# Mutating a minibinder against a Bacillaceae AraC effector-binding domain

The target was an AraC effector-binding domain-containing protein from Bacillaceae.

Target sequence: MQGQIVYKEGFSVVGVAQKRSKLNKRDEDIVKALWEQMEQNYSTIPHRKHDHIMTGICLPPFENDYFYITGVEVNDPTTIPKGMNVHTFPAYTYIQYEHKGTFESLHKTYEMIQKNWLSKSGHQAIPGPTLEIVDTSTHFNVDNDIVIKIHIPIKIGQ

Starting binder: SSLRERLADSIAFYINMLKGNPTEAQLKMTMTFLESIDSNDDEDVVIAEAAEEANEELEEVEETEDIEKQKEMLLRILQKLLEKLSQ

Backbone model:
């Protein structure tokens, strides 16, 4: 798959962070629960930049452990629901790939990105947040096929 | 990539995050990240020694109430760790 280059300015996300582990056999269930809870609760977040966009963020791991954030972008992060936090990120250039499938199949798309599509793109992955952007306007259900716009932070290879 | 290279990449990310406008939650995430390094020292003495030093310094960070001071202290710890991993 040929990725699309996307520049994204600095942004704020209101949501929930969870420590995840690739070694946890329940990890996929944890991810689906996080997305399901956010879909149920995101309307309580004031000043959302878009009413139908949810964002997952993978922070760089140490070994098999990593922080994962589910939330929504906001224009003004000064008032947030109890139990949620604000996370801010600087501007990055990303290469965007599309996943069409279940949450369970997402790991196969990442394998294809890492082993094939990104390595052949001529761009270098850099340390930064990986974004998983979902448009919920078309009936979001964690147990069905979904479209995820995966954003890998890169340095342009010129 | 090696364990040191992957750790260095994660440290570089946290440094960049803290140089922006980090939130209090992101400072706590940074402290949790630093604490997690100590538990994974089975094969690399340099990582284990660097992690032990970082955890000793984290006690002072946790006692600091000034958010900007916490950020500066965490940046210093991260930068020292990154320097050690490059040797």
């Amino acid at each position: 798959m040929q990725g699309q280059i996307v520049y994204k300015e600095g942004f704020s996300v209101v949501g929930v962070a969870q420590k995840r582990s690739k070694l946890n056999k329940r990890d996929e269930d944890i991810v689906k629960a996080l997305w399901e809870q956010m879909e149920q609760n995101y309307s309580t977040i004031p000043h959302r930049k878009h009413d139908h966009i949810m964002t997952g963020i993978c922070l760089p791991p140490f070994e098999n452990d990593y922080f994962y954030i589910t939330g929504v972008e906001v224009n003004d992060p000064t008032t947030i629901p109890k139990g949620m936090n604000v996370h801010t990120f600087p501007a990055y250039t990303y290469i965007q790939y599309e996943h069409k499938g279940t949450f369970e199949s997402l790991h196969k798309t990442y394998e294809m990105i890492q082993k094939n599509w990104l390595s052949k793109s001529g761009h270098q992955a850099i340390p930064g947040p990986t974004l998983e952007i979902v448009d919920t306007s078309t009936h979001f259900n964690v147990d069905n096929d979904i479209v995820i716009k995966i954003h890998i932070p890169i340095k342009i290879g010129q | 990539s090696s364990l040191r290279e992957r750790l260095a990449d994660s440290i570089a990310f946290y440094i960049n995050m803290l140089k922006g406008n980090p939130t209090e939650a992101q400072l706590k995430m940074t402290m949790t990240f630093l604490e997690s390094i100590d538990s994974n020292d089975d094969e690399d003495v340099v990582i284990a020694e660097a992690a032990e030093e970082a955890n000793e310094e984290l006690e002072e960070v946790e006692e600091t109430e000034d958010i900007e001071k916490q950020k500066e202290m965490l940046l210093r710890i991260l930068q020292k760790l990154l320097e050690k991993l490059s040797q």

All structures and outcomes described here were computed predictions, not laboratory measurements.

## Design 1: Asn40→Ser

Asn40→Ser changed a binder loop residue that had no stable contact with the target. Taken alone, this mutation was predicted to tighten binding over the starting sequence, and the design became the reference for further mutations. Ser40 made no stable contact either, leaving the gain unexplained.

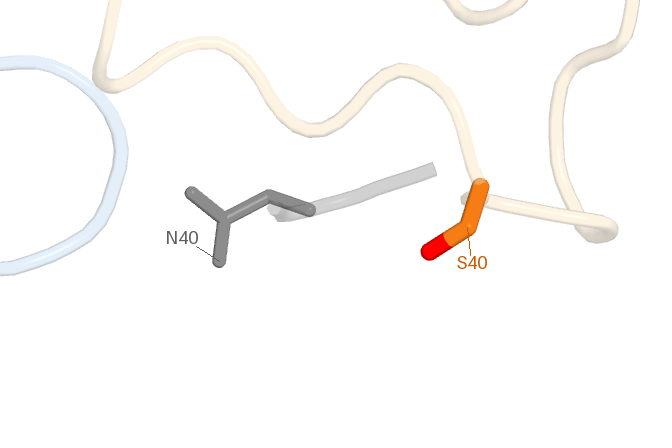
Asn40→Ser, with the old side chain gray and the new one orange; target residues, blue in close-ups, are too distant to appear here. Here and below, any dashes link polar atoms that lie close in one sampled model; the text follows the consensus of the predictions, so the two can differ.

## Design 2: Pro22→His

Pro22→His replaced a loop proline that grazed the target's Thr88. The resulting binder was modelled as far looser than the reference. His22 found no lasting partner, although the neighbouring Asn21 now rested against target Thr88. Proline's rigidity may have helped shape this loop.

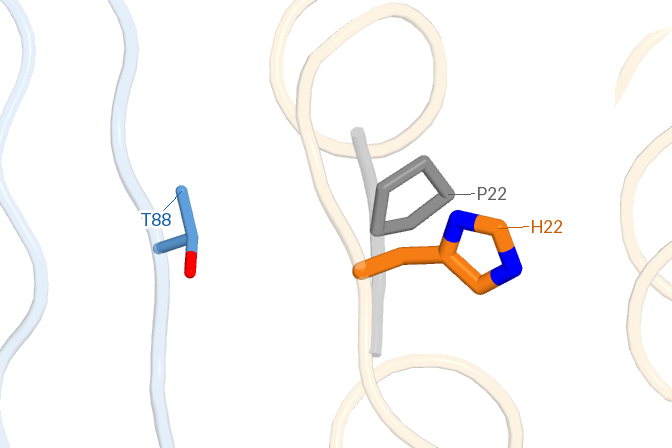
Pro22→His beside target Thr88.

## Design 3: Leu7→Asn

Leu7→Asn put a polar side chain at a helix 1 position that lacked consistent target contact. The prediction was essentially no change, and the reference was kept. The binder shifted: Asn7 brushed target Asn85, while binder Phe13 and Met29 gained packing against target Phe62 and Phe89, respectively, without evident net benefit.

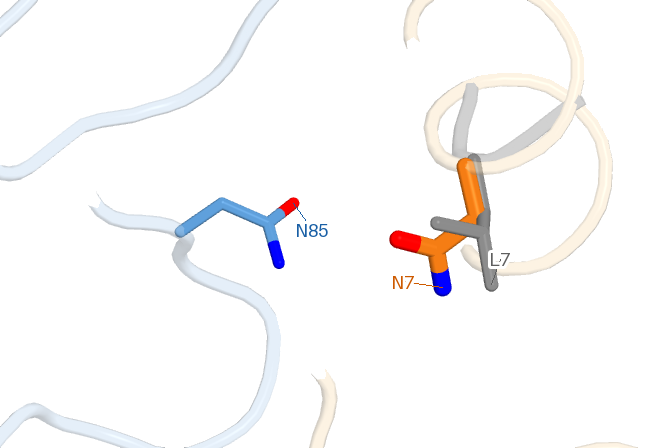
Leu7→Asn with target Asn85.

## Design 4: Asp9→Glu/Ala25→Gly/Asp38→Gly

Asp9→Glu/Ala25→Gly/Asp38→Gly altered two helices. Asp9 in helix 1 had lain against target Pro127; in helix 2, Ala25 had met target Asn85 and Asp38 had no regular partner. Together, the mutations were predicted to weaken binding greatly. No reliable pose emerged. The flexible glycines may have destabilized helix 2, but their effect was not isolated.

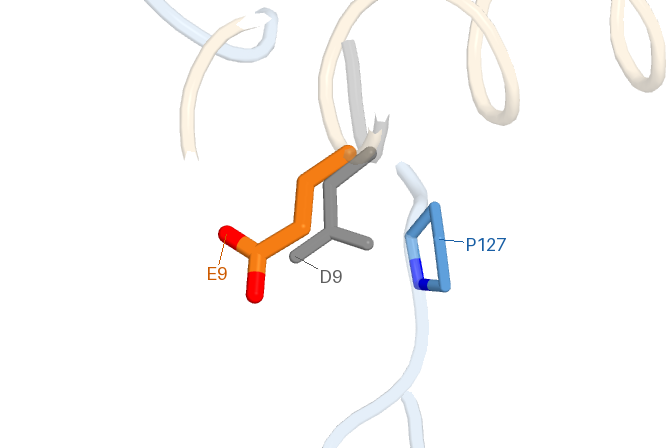
Asp9→Glu with target Pro127.

## Design 5: Thr32→Val

Thr32→Val exchanged a hydroxyl for a methyl group where helix 2 met target Phe67. This gave a looser predicted binder than the reference. Val32 still packed against the ring, so the contacts offered no explanation. Perhaps the hydroxyl better suited a partly solvated position.

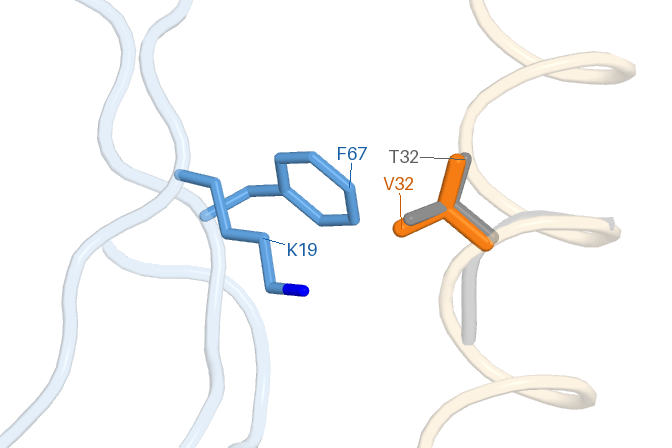
Thr32→Val with target Lys19 and Phe67.

## Design 6: Leu3→Glu/Ile37→Val

Leu3→Glu/Ile37→Val changed residues in helices 1 and 2, neither consistently touching the target in the reference. The computed result was a large regression. Val37 packed against target Phe62, but Glu3 sat near target Glu63. Repulsion between these negative charges was a plausible cause, though the valine could have contributed.

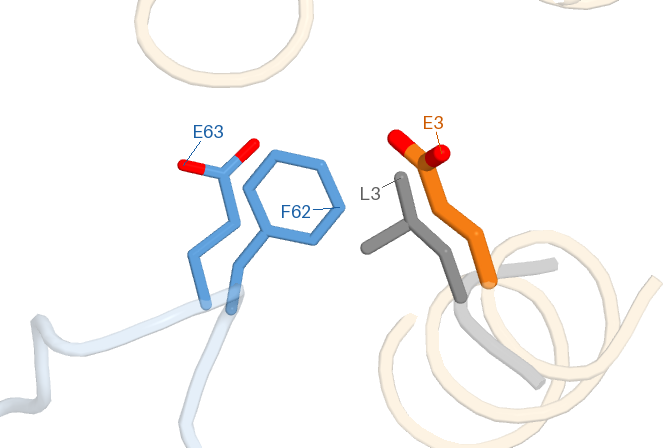
Leu3→Glu with target Phe62 and Glu63.

## Design 7: Leu3→Arg/Pro22→Ser/Gln26→Tyr

Leu3→Arg/Pro22→Ser/Gln26→Tyr replaced two residues with little or no target contact, plus Gln26 in helix 2. That glutamine had packed against target His87 and hydrogen-bonded to both the backbone and side chain of target Thr88. The variant was expected to bind far less tightly than the reference. None of the new residues held a contact. Tyrosine probably could not reproduce the amide's paired hydrogen bonds, and losing the proline may have added to the cost.

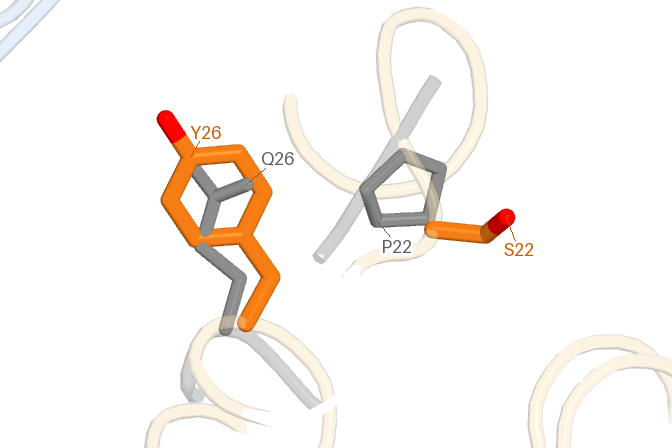
Gln26→Tyr and Pro22→Ser, with no target residue near enough to show.

## Design 8: Ala12→Val/Phe13→Ser

Ala12→Val/Phe13→Ser changed neighbours in helix 1. Ala12 had skimmed target Pro127, while Phe13 had nestled among target Leu59, Pro60, Pro127, Gly128 and Pro129. The resulting binder was predicted to be much looser and could not be placed with confidence. A small, polar serine probably left this nonpolar patch unfilled, although Val12 may also have mattered.

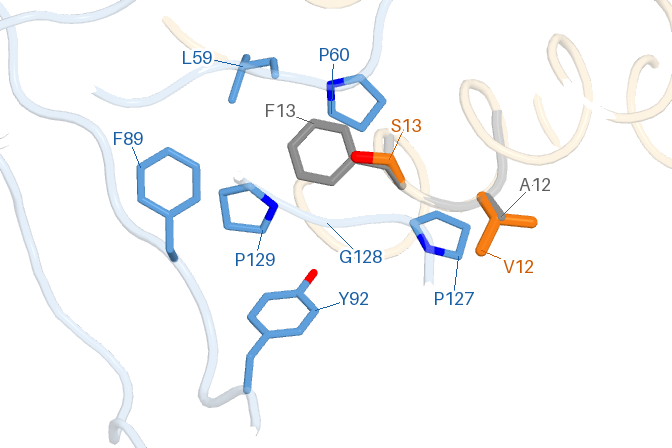
Ala12→Val/Phe13→Ser with target residues including Leu59, Pro60 and Pro127.

## Design 9: Ala12→Val/Phe13→Leu/Pro22→Asp

Ala12→Val/Phe13→Leu/Pro22→Asp kept a hydrophobic residue facing that same patch and removed the loop proline near target Thr88. The prediction was a steep decline from the reference, with no dependable pose. Leucine may have been a poor substitute for a broad, flat ring, but either accompanying mutation could also have been responsible.

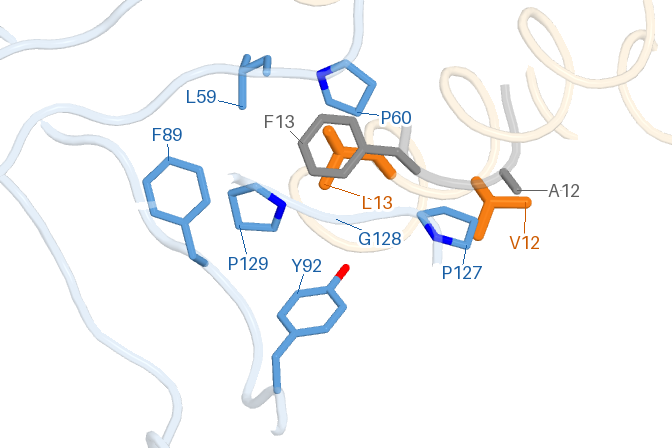
Ala12→Val/Phe13→Leu with target residues including Leu59, Pro60 and Pro127.

## Design 10: Asn16→Ala/Ser36→Gln/Ile37→Val

Asn16→Ala/Ser36→Gln/Ile37→Val replaced a helix 1 asparagine hydrogen-bonded to target Tyr92, a helix 2 serine lightly touching target Phe62, and an adjacent isoleucine without stable contact. Taken as a whole, the variant was modelled as binding far less tightly. Its pose was too uncertain to reveal which mutation mattered.

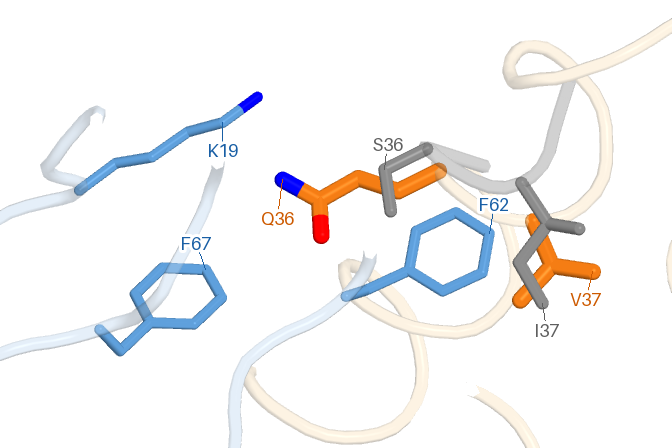
Ser36→Gln/Ile37→Val with target Lys19, Phe62 and Phe67.

## Design 11: Ser10→Ile/Asn16→Lys

Ser10→Ile/Asn16→Lys replaced two helix 1 residues that had hydrogen-bonded to the target, Ser10 to the Pro61 backbone and Asn16 to Tyr92. The pair produced a tighter predicted binder, which became the reference. Ile10 packed against target Pro60 and Phe62, and Lys16 against target Pro90 and Tyr92. Covering these rings with hydrocarbon, including lysine's long stem, may have outweighed the lost hydrogen bonds. Neither mutation was tested alone.

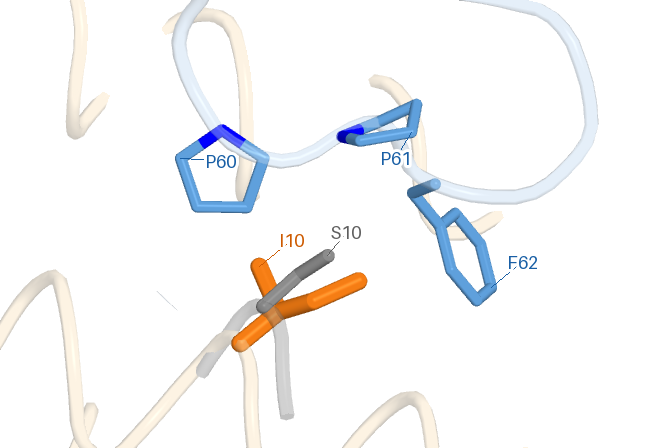
Ser10→Ile with target Pro60, Pro61 and Phe62.

## Design 12: Phe13→Asn/Tyr14→Ile

Phe13→Asn/Tyr14→Ile removed two aromatic rings from helix 1. Phe13 had covered target Leu59, Pro60, Pro127 and Gly128, while Tyr14 had just reached target Leu59 and Phe67. Computed binding fell far below the reference, and no trustworthy pose remained. This again suggested a need for Phe13, although Tyr14's share was unknown.

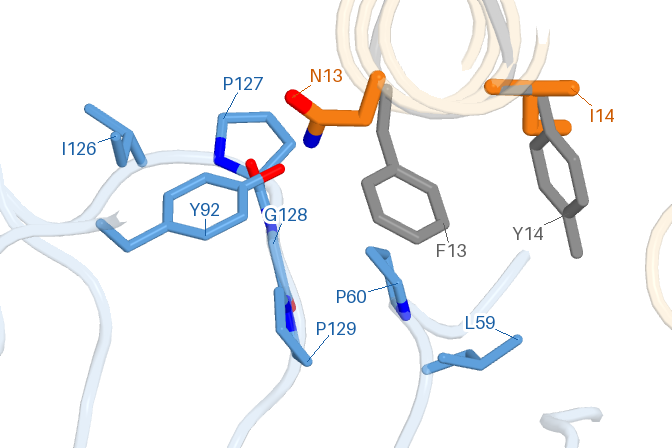
Phe13→Asn/Tyr14→Ile with target residues including Leu59, Pro60 and Gly128.

## Design 13: Leu7→Ala/Asp9→Glu/Ser36→Met

Leu7→Ala/Asp9→Glu/Ser36→Met spanned helices 1 and 2. In the current reference, Leu7 leaned on target Phe62 and Asp9 on target Pro127, while Ser36 grazed target Lys19 and Phe62. Together, the mutations were predicted to tighten binding, and all were carried forward.

Met36 lay against target Lys19, Asp65 and Phe67, Glu9 kept the proline contact, and Ala7 only brushed target Phe62. Elsewhere, binder Met29 lost packing with target Ile69 and His87, as did binder Phe33 with target Phe62. Methionine's reach may have more than compensated, but the gain belonged to the whole set.

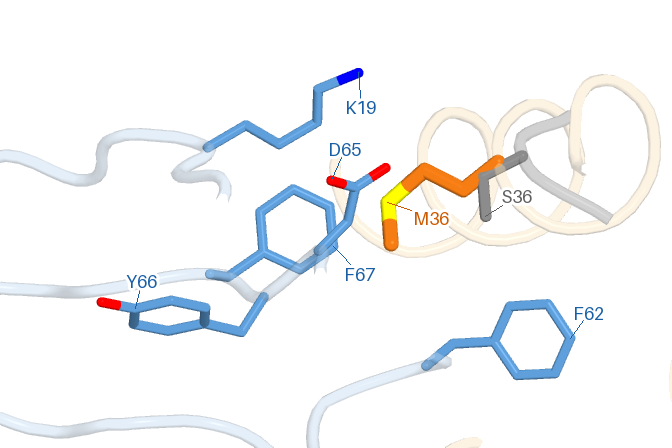
Ser36→Met with target residues including Lys19, Asp65 and Phe67.

## Design 14: Asn21→Lys/Met29→Ile/Thr32→Ser

Asn21→Lys/Met29→Ile/Thr32→Ser altered a loop residue whose backbone hydrogen-bonded to target Thr88, and two helix 2 residues on target Phe67. Met29 had also reached target Leu59. The resulting binder was modelled as about as tight as the reference and was not adopted. Lys21 only skimmed target Thr88, but Ile29 and Ser32 both stayed on target Phe67, which perhaps sufficed. Serine also retained the hydroxyl that valine had lacked.

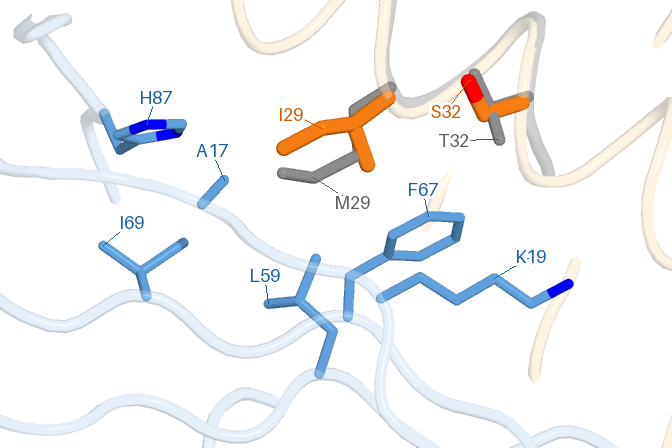
Met29→Ile/Thr32→Ser with target residues including Leu59 and Phe67.

## Design 15: Gln26→Glu

Gln26→Glu introduced a negative charge where helix 2 packed against target His87 and Thr88 and hydrogen-bonded to the latter. The prediction was a large regression. The binder shifted, leaving Glu26 against target Pro90. Helix 2 gained other contacts, but binder Arg6, Glu9 and Ile10 lost theirs with target Pro61, Pro127 and Phe62, respectively. Glutamate matches glutamine in size but cannot donate a hydrogen bond when charged, which probably undid the anchor.

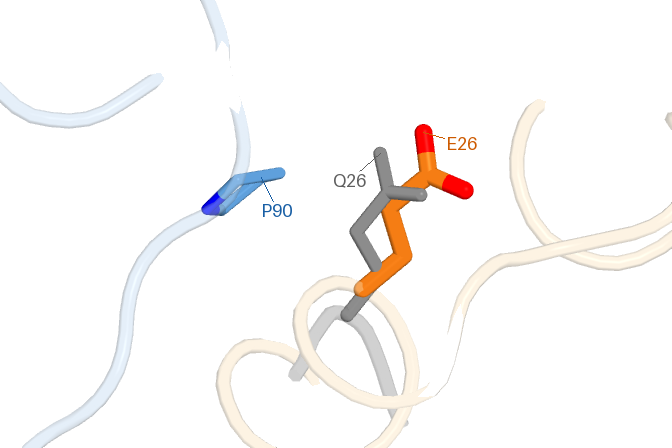
Gln26→Glu with target Pro90.

## The final binder

Design 13 was the best overall, with a confidently modelled interface and far better predicted binding than the start. It carried Leu7→Ala/Asp9→Glu/Ser10→Ile/Asn16→Lys/Ser36→Met/Asn40→Ser. In this complex, Ser40 hydrogen-bonded to target Glu63, a contact absent when the serine was introduced.

Final sequence: SSLRERAAEIIAFYIKMLKGNPTEAQLKMTMTFLEMIDSSDDEDVVIAEAAEEANEELEEVEETEDIEKQKEMLLRILQKLLEKLSQ

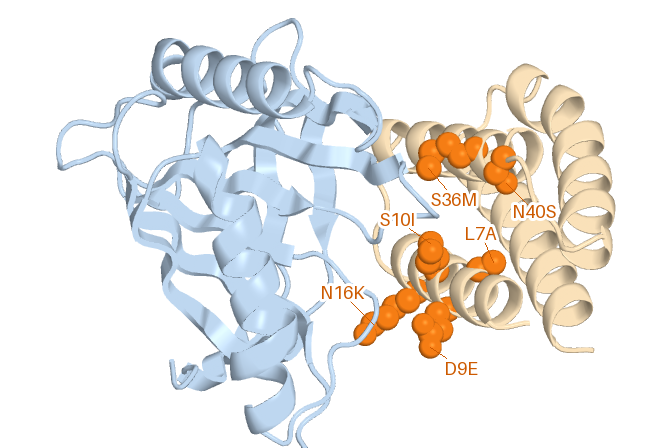
The final complex, with the target pale blue, the binder pale orange and side chains differing from the start as orange spheres.

## What this target wants from a binder

The predictions favored keeping two binder anchors: the Gln26 amide, hydrogen-bonded to target Thr88, and the Phe13 ring, against target Leu59, Pro60, Pro127 and Gly128. The evidence for glutamine was more direct, since Phe13 was never mutated alone.

Around these anchors, they favored larger side chains with nonpolar surface, each tested in combination: Ile10 against target Pro60 and Phe62, Lys16 along target Pro90 and Tyr92, and Met36 across target Lys19, Asp65 and Phe67. Binder positions 29 and 32 also covered target Phe67, with a hydrophobic residue at 29 and an apparent preference for a hydroxyl at 32. In the binder's loops, Pro22 and Ser40 were preferred.

The predictions disfavored replacing either anchor and, less certainly, adding glycines to helix 2 or placing an acid at binder position 3, near target Glu63.